Target, DUF5615 domain-containing protein from the Terrabacteria group: MRLLLDAHFDPAVARTLRERGHDVMAAVDLGPEVYQASDAELLEFAAAESRALVTRNVRDFVLLHAEWLAQERSHAGIILVHTRTIPQGERGAEIRALERLLRKPPAVDLADSVIWLRP

Starting minibinder: QEVEESDGYLFERRIARVFYSIAQMFVDEPEEFLEIVIEALERVLEALRELRRSGSPEERAERIRRYAAFIRGLAEGLERLEELRRRRRRRRR

In silico complex, binder last:
């Protein structure tokens, strides 16, 4: 499973997971074309790289997912993070939750799916 | 039979399935779910306004059909949220 963290995540989260052997990139480390991208452009980039997109922007990405389904466009998955269960800025909690998912991925790939990151 | 209707019907089902999944996370925060719905409707309105300025009449008609199906799917998701909330209230009694 390959992940892309949106620009609101600290790149240290991705770096720590990479040090542990996981294929995780942070948008902020990929240059302004990626970290300044619109939500649609970011999802396009993630899809082209076969990365599930990790985001806290629940409303915008739920709507974008629905629009892509309408247009028969595909993505490699959207992983939503609820701030109430995994507070923003708590990198340890973010790393633990993401690594748990990466070590025990869903049996079916995440293509065209939206899931919640469990704390 | 119903090739075009089946395609639009599947689109509706996918949209309802997305909001069905989301409804469970917002059963205790219905105002946040309502804000998602409001934003969805605002995006549809914006898209319809843009549609007036572009494309052939046939392209506009096809886009309008897709947005109508999106709205119907969204409505079913709202109904599911209300059903989940009714079940939550019954268990508390």
């Amino acid at each position: 499973m390959r992940l892309l963290l949106d620009a609101h995540f600290d790149p240290a989260v991705a770096r720590t997971l990479r040090e542990r052997g996981h294929d995780v990139m942070a948008a902020v480390d990929l240059g302004p074309e990626v970290y300044q991208a619109s939500d649609a452009e970011l999802l396009e980039f993630a899809a082209a790289e076969s990365r599930a997109l990790v985001t806290r922007n629940v409303r915008d990405f739920v709507l974008l997912h629905a629009e892509w389904l309408a247009q028969e466009r595909s993505h490699a998955g959207i992983i939503l993070v609820h701030t109430r269960t995994i507070p923003q800025g708590e990198r340890g909690a973010e790393i633990r939750a993401l690594e748990r998912l990466l070590r025990k991925p869903p049996a079916v790939d995440l293509a065209d799916s939206v899931i919640w990151l469990r704390p | 039979q119903e090739v075009e209707e089946s395609d639009g019907y599947l689109f509706e089902r996918r949209i309802a399935r997305v909001f069905y999944s989301i409804a469970q996370m917002f059963v205790d925060e219905p105002e946040e779910f309502l804000e998602i719905v409001i934003e969805a409707l605002e995006r549809v309105l914006e898209a319809l306004r843009e549609l007036r300025r572009s494309g052939s009449p046939e392209e506009r008609a096809e886009r309008i059909r897709r947005y109508a199906a999106f709205i119907r799917g969204l409505a079913e998701g709202l109904e599911r949220l209300e059903e989940l909330r009714r079940r939550r209230r019954r268990r508390r009694r």

All structures and outcomes here were predicted by computation, and none was measured.

## Variant 1: E29Q

Relative to the reference (the best design so far, at this point the starting one), E29Q was predicted to bind about the same. E29, in a binder loop, had formed a salt bridge with target R84. The neutral glutamine instead packed against target W116 and hydrogen-bonded to it, which may have offset the lost charge pair. The mutation was not kept.

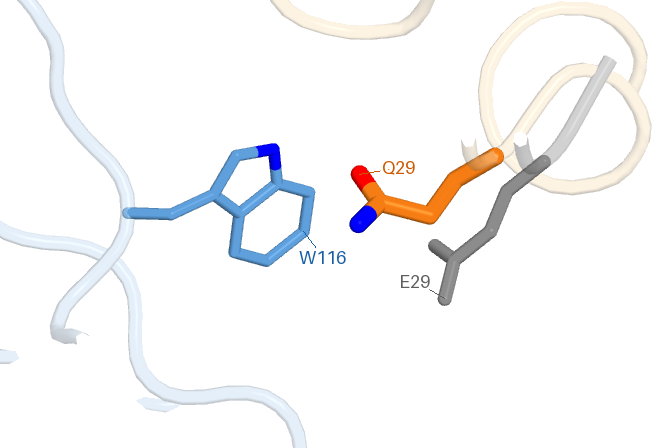
E29Q beside target W116, with the old binder laid onto the new pose, the old side chain in gray, the new in orange and the target in blue. These views use one predicted model apiece and draw its polar contacts as dashes; the text goes by what most predictions agree on, which may be fewer bonds.

## Variant 2: R43D

The R43D variant was predicted to be a worse binder than the reference. R43, on binder helix 2, had paired with the target's acidic D60 and E67 while lying against L63. The variant could not be placed reliably, but a short acid would be expected to repel those carboxylates. Arginine stayed.

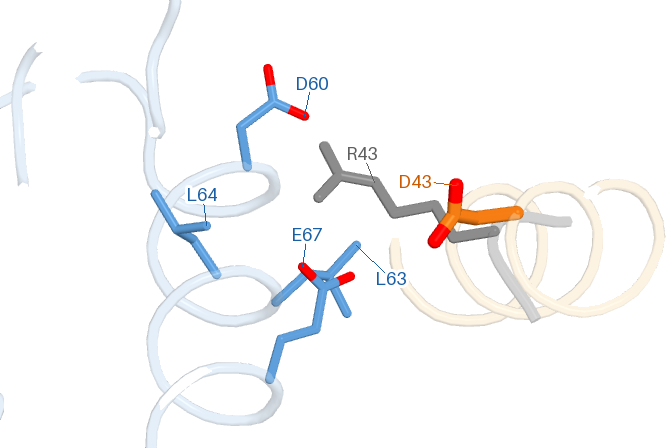
R43D laid onto the earlier pose, with target D60, L63, L64 and E67.

## Variant 3: R14Q+E35R

For R14Q+E35R, the computed call was worse. R14 on binder helix 1 had only grazed target L69, while E35 on helix 2 had rested against target R59. No dependable pose emerged. Placing an arginine next to R59 was a plausible liability, although the mutations could not be judged separately. Both were dropped.

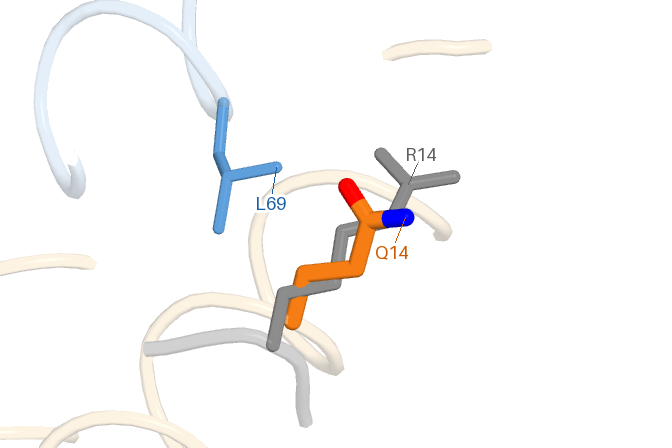
R14Q laid onto the earlier pose, with target L69.

## Variant 4: V18P+E29P

Compared with the reference, V18P+E29P was expected to bind far worse. Binder V18 had packed against target L69, and E29 had paired with target R84; the variant's placement was uncertain. Proline lacks a backbone amide hydrogen and restricts the chain, so it could have disrupted helix 1, distorted the loop, or both. The pair was discarded.

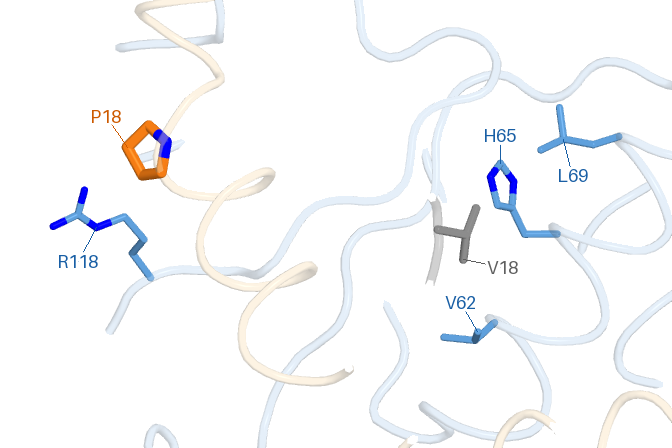
V18P laid onto the earlier pose, with target V62, H65, L69 and R118.

## Variant 5: I22W

I22W made a worse predicted binder than the reference and was set aside. I22, on binder helix 1, had made a nonpolar contact with target V62. The tryptophan variant gave no trustworthy pose, perhaps because its large, rigid ring did not fit a space suited to isoleucine.

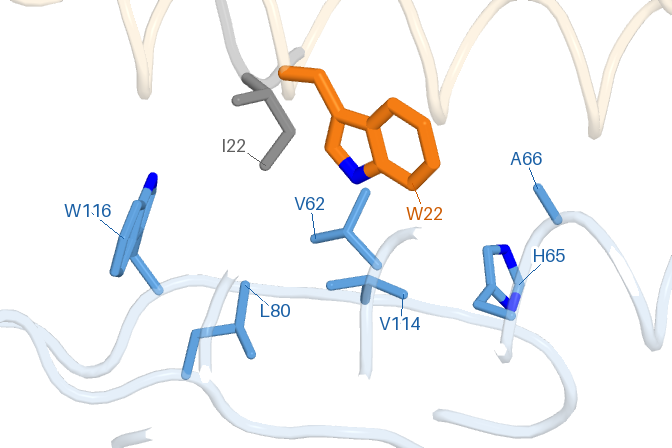
I22W with target V62, H65, A66, L80, V114 and W116.

## Variant 6: I36Y

The prediction for I36Y also came out worse. I36, on binder helix 2, had leaned on target R59, whose side chain offers a nonpolar stem as well as a charged tip. Where tyrosine would sit remained unresolved, but its bulk and polar hydroxyl may have suited this contact poorly. Isoleucine was retained.

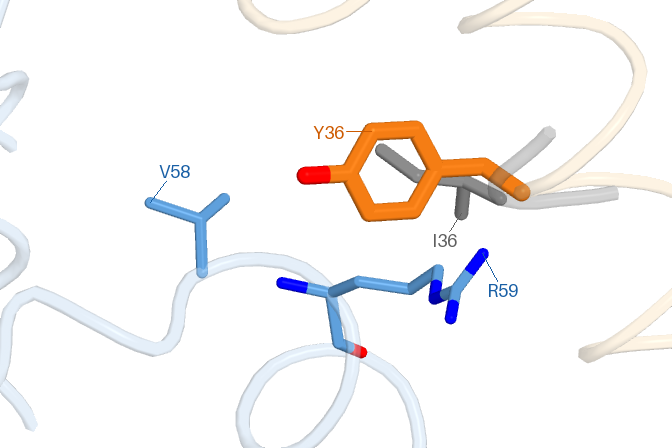
I36Y with target V58 and R59.

## Variant 7: E39D

Against the reference, E39D was predicted to bind about equally well. E39, on binder helix 2, had packed on target L63 but lay near the like charge of target D60. The shorter aspartate gave up both interactions and settled against target R59, forming a salt bridge. Elsewhere, binder S21 gained a hydrogen bond to target W116, and binder R66 a salt bridge with target E72. These attractive contacts brought no net improvement, possibly because of the lost packing, and the reference stood.

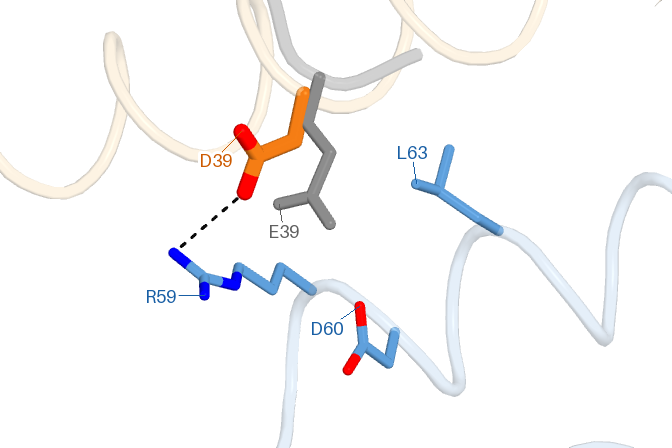
E39D with target R59, D60 and L63.

## Variant 8: R43V

The R43V variant was a poorer binder than the reference in the predictions, and was not kept. Valine could in principle touch target L63, but could not replace the binder arginine's salt bridges to D60 and E67. Although the pose was uncertain, the result suggested that simply avoiding a negative charge here was not enough.

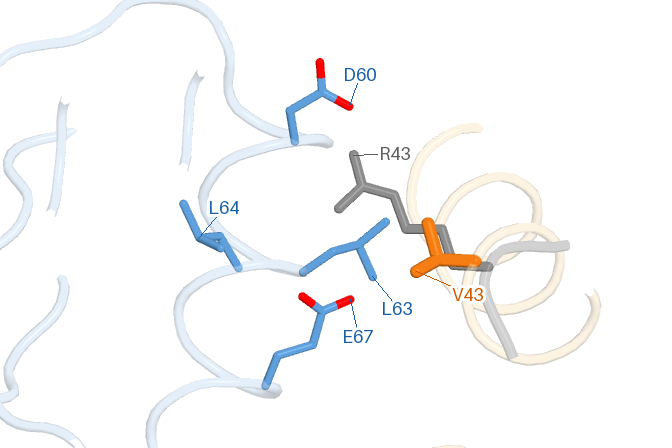
R43V laid onto the earlier pose, with target D60, L63, L64 and E67.

## Variant 9: F11A+R14I

For F11A+R14I, the computed verdict was worse. On binder helix 1, F11 had covered target A70 and R14 had brushed L69. The new contacts could not be established. Removing the aromatic ring may have cost nonpolar packing, but the change at position 14 could also have contributed. Neither mutation went forward.

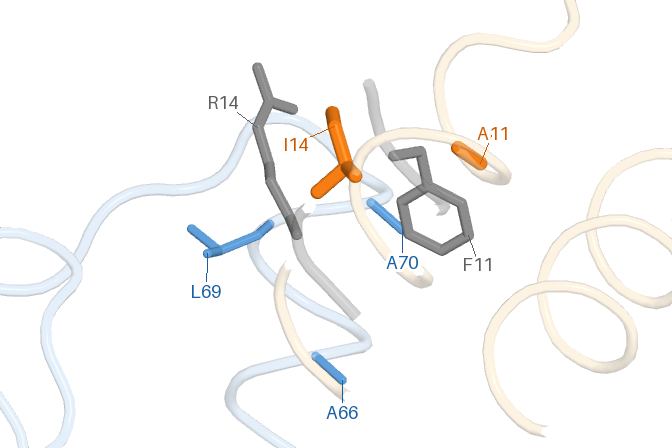
F11A+R14I with target A66, L69 and A70.

## Variant 10: M25I

Relative to the reference, M25I probably bound worse, according to the prediction. M25, on binder helix 1, had lain against target W116, and the variant found no well-defined pose. Methionine's long, flexible side chain can mold itself to an aromatic face, which the shorter, branched isoleucine may have failed to do. Methionine stayed.

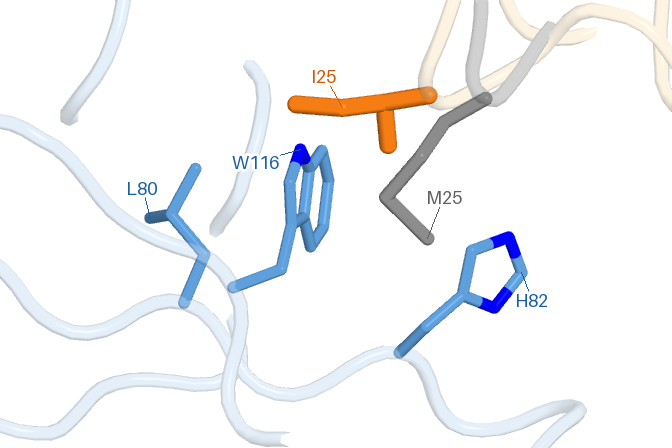
M25I laid onto the earlier pose, with target L80, H82 and W116.

## Variant 11: E35K

E35K yielded a weaker predicted binder than the reference and was dropped. Binder E35 had packed against target R59 without a salt bridge, and the lysine variant could not be positioned with confidence. As with E35R earlier, exchanging an acid for a base beside R59 was probably unfavorable, and this time no second mutation clouded the result.

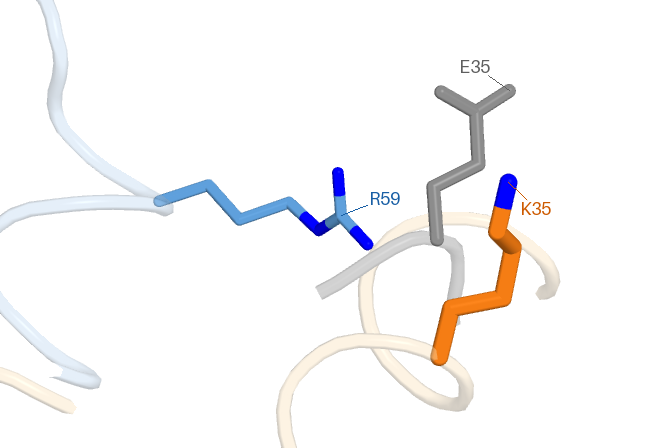
E35K with target R59.

## Variant 12: R52A

For R52A, the computed call was essentially no difference. Neither the arginine nor the alanine at this position on binder helix 2 held a lasting contact with the target, which likely explained the tolerance. The reference was left unchanged.

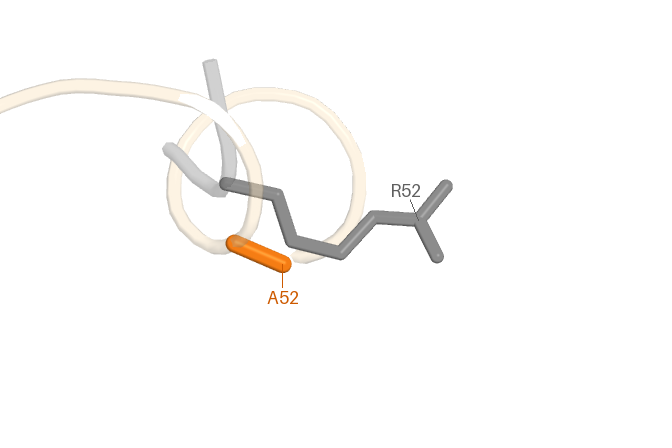
R52A with the old binder laid onto the new pose and no target residue close enough to draw.

## Variant 13: F11T+R43K

Next to the reference, F11T+R43K was predicted to bind worse, and it was not adopted. It altered the binder's packing on target A70 and its charge pairing with target D60 and E67, and gave no reliable pose. Lysine preserved the positive charge but lacked arginine's broad hydrogen-bonding head. Since the F11 ring was removed too, the variant did not settle whether lysine could serve at position 43.

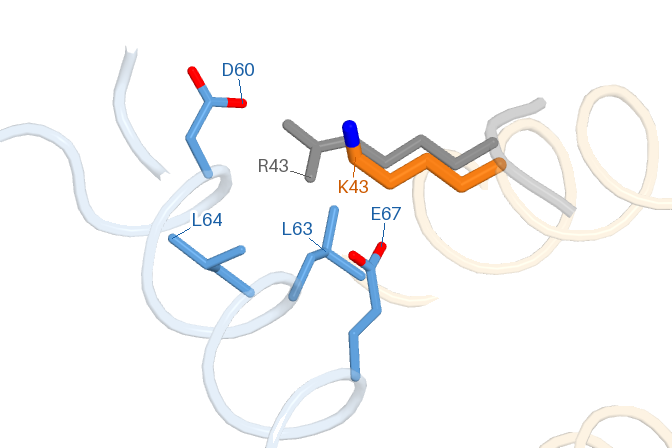
R43K with target D60, L63, L64 and E67.

## Variant 14: E35S+R43S

The E35S+R43S variant was also a worse predicted binder than the reference. Small, neutral serines replaced the helix 2 side chains that had met target R59 and the D60, L63 and E67 patch. The binding arrangement was unclear, but lost reach and charge at either position could account for the decline. Both mutations were discarded.

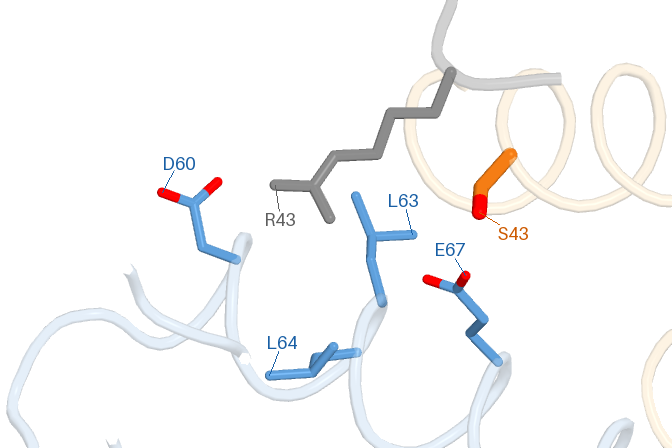
R43S with target D60, L63, L64 and E67.

## Variant 15: Q24E+V44A

For Q24E+V44A, the prediction came out better. Neither binder position, 24 on helix 1 or 44 on helix 2, touched the target consistently before or after. Elsewhere, binder V18 came to pack on target V62, and binder F26 on target H82. A small shift in how the helices sat might have been responsible, but the contacts did not reveal the mechanism or which mutation mattered. This variant became the reference.

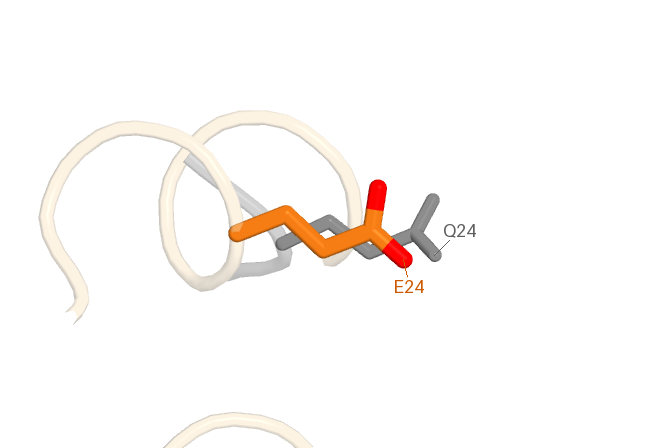
Q24E, with no target residue close enough to draw.

## Variant 16: R66K

Relative to the new reference, R66K was predicted to bind better. In that reference, R66 on binder helix 3 had formed a salt bridge with E72 in a target loop. Lysine kept the bridge and added a hydrogen bond to the backbone of target A70. Its compact amino group apparently fitted this spot better than arginine's wider head. R66K was carried forward with Q24E+V44A.

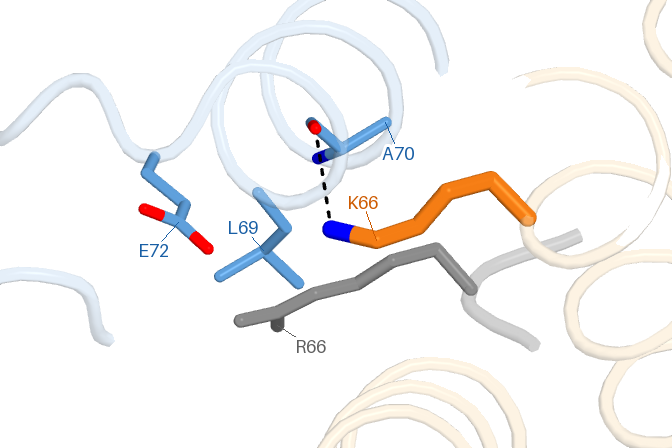
R66K with target L69, A70 and E72.

## Variant 17: M25A+E29A

The M25A+E29A variant was predicted to be a far worse binder than the reference. By this stage, binder M25 packed on target H82 and W116, while binder E29 hydrogen-bonded to H82 and both packed against and paired with R84. No credible pose was obtained with the alanines. Shortening both side chains probably stripped much of the support from this end of the interface, though each one's share was unknown. The pair was not kept.

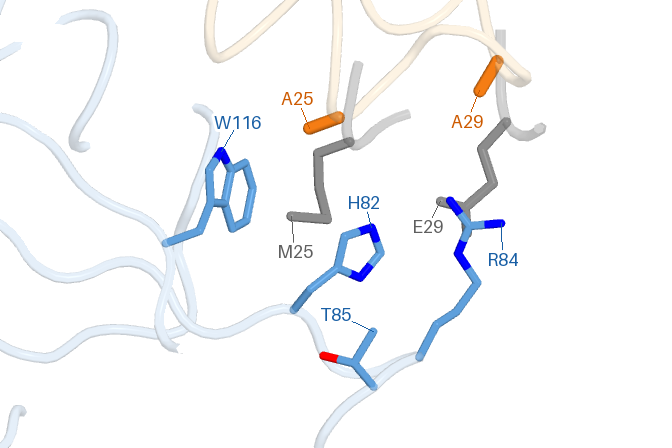
M25A+E29A with target H82, R84, T85 and W116.

## Variant 18: V18L+S21T

For V18L+S21T, the computed call was far better. On binder helix 1, V18 had packed on target V62, whereas the longer leucine also reached H65, A66 and V114. S21 had skimmed target W116, and threonine lightly touched V114 as well. Binder I36 gained packing on target V62, and binder E39 no longer sat close to the like charge of target D60. Fuller coverage of the largely nonpolar surface by leucine was a likely explanation, but neither mutation was tested alone. Both were kept.

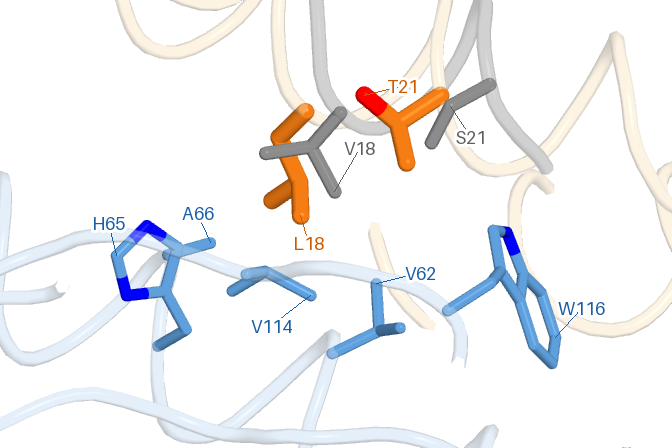
V18L+S21T with target V62, H65, A66, V114 and W116.

## The resulting design

The best design carried V18L+S21T+Q24E+V44A+R66K. It was predicted to bind far better than the start, with a confidently modelled interface.

Final sequence: QEVEESDGYLFERRIARLFYTIAEMFVDEPEEFLEIVIEALERALEALRELRRSGSPEERAERIRKYAAFIRGLAEGLERLEELRRRRRRRRR

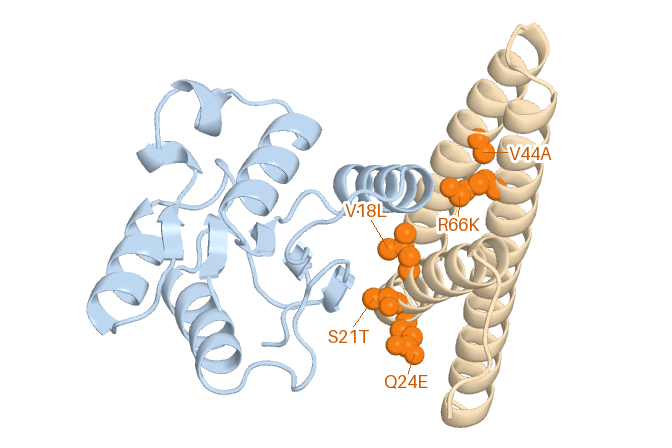
The whole final complex, with the target in pale blue, the binder in pale orange and the side chains that differ from the start as orange spheres.

The predictions favored a nonpolar face on binder helix 1. F11, I15, L18 and I22 followed the target helix from V62 to A70, with L18 extending to the strand residue V114. Binder M25 covered target H82 and W116, and F26 met V58 and H82, while I36 on helix 2 lay against R59 and V62. Shape appeared to matter: leucine at 18 accompanied a large gain, methionine was preferred to isoleucine at 25, and isoleucine was preferred to the aromatics tried at 22 and 36.

Around that face, the predictions favored complementary polar side chains: arginine at binder position 43 for target L63 and E67, lysine at 66 for E72 and the A70 backbone, and glutamate at 29 for H82 and R84. In the starting design, glutamine at 29, aspartate at 39 and alanine at 52 were each tolerated. The predictions disfavored a positive charge at 35 near target R59, and a short acidic or nonpolar residue at 43. Prolines at 18 and 29, alanines at 25 and 29, and loss of the F11 ring also looked best avoided, although that evidence came only from paired mutations.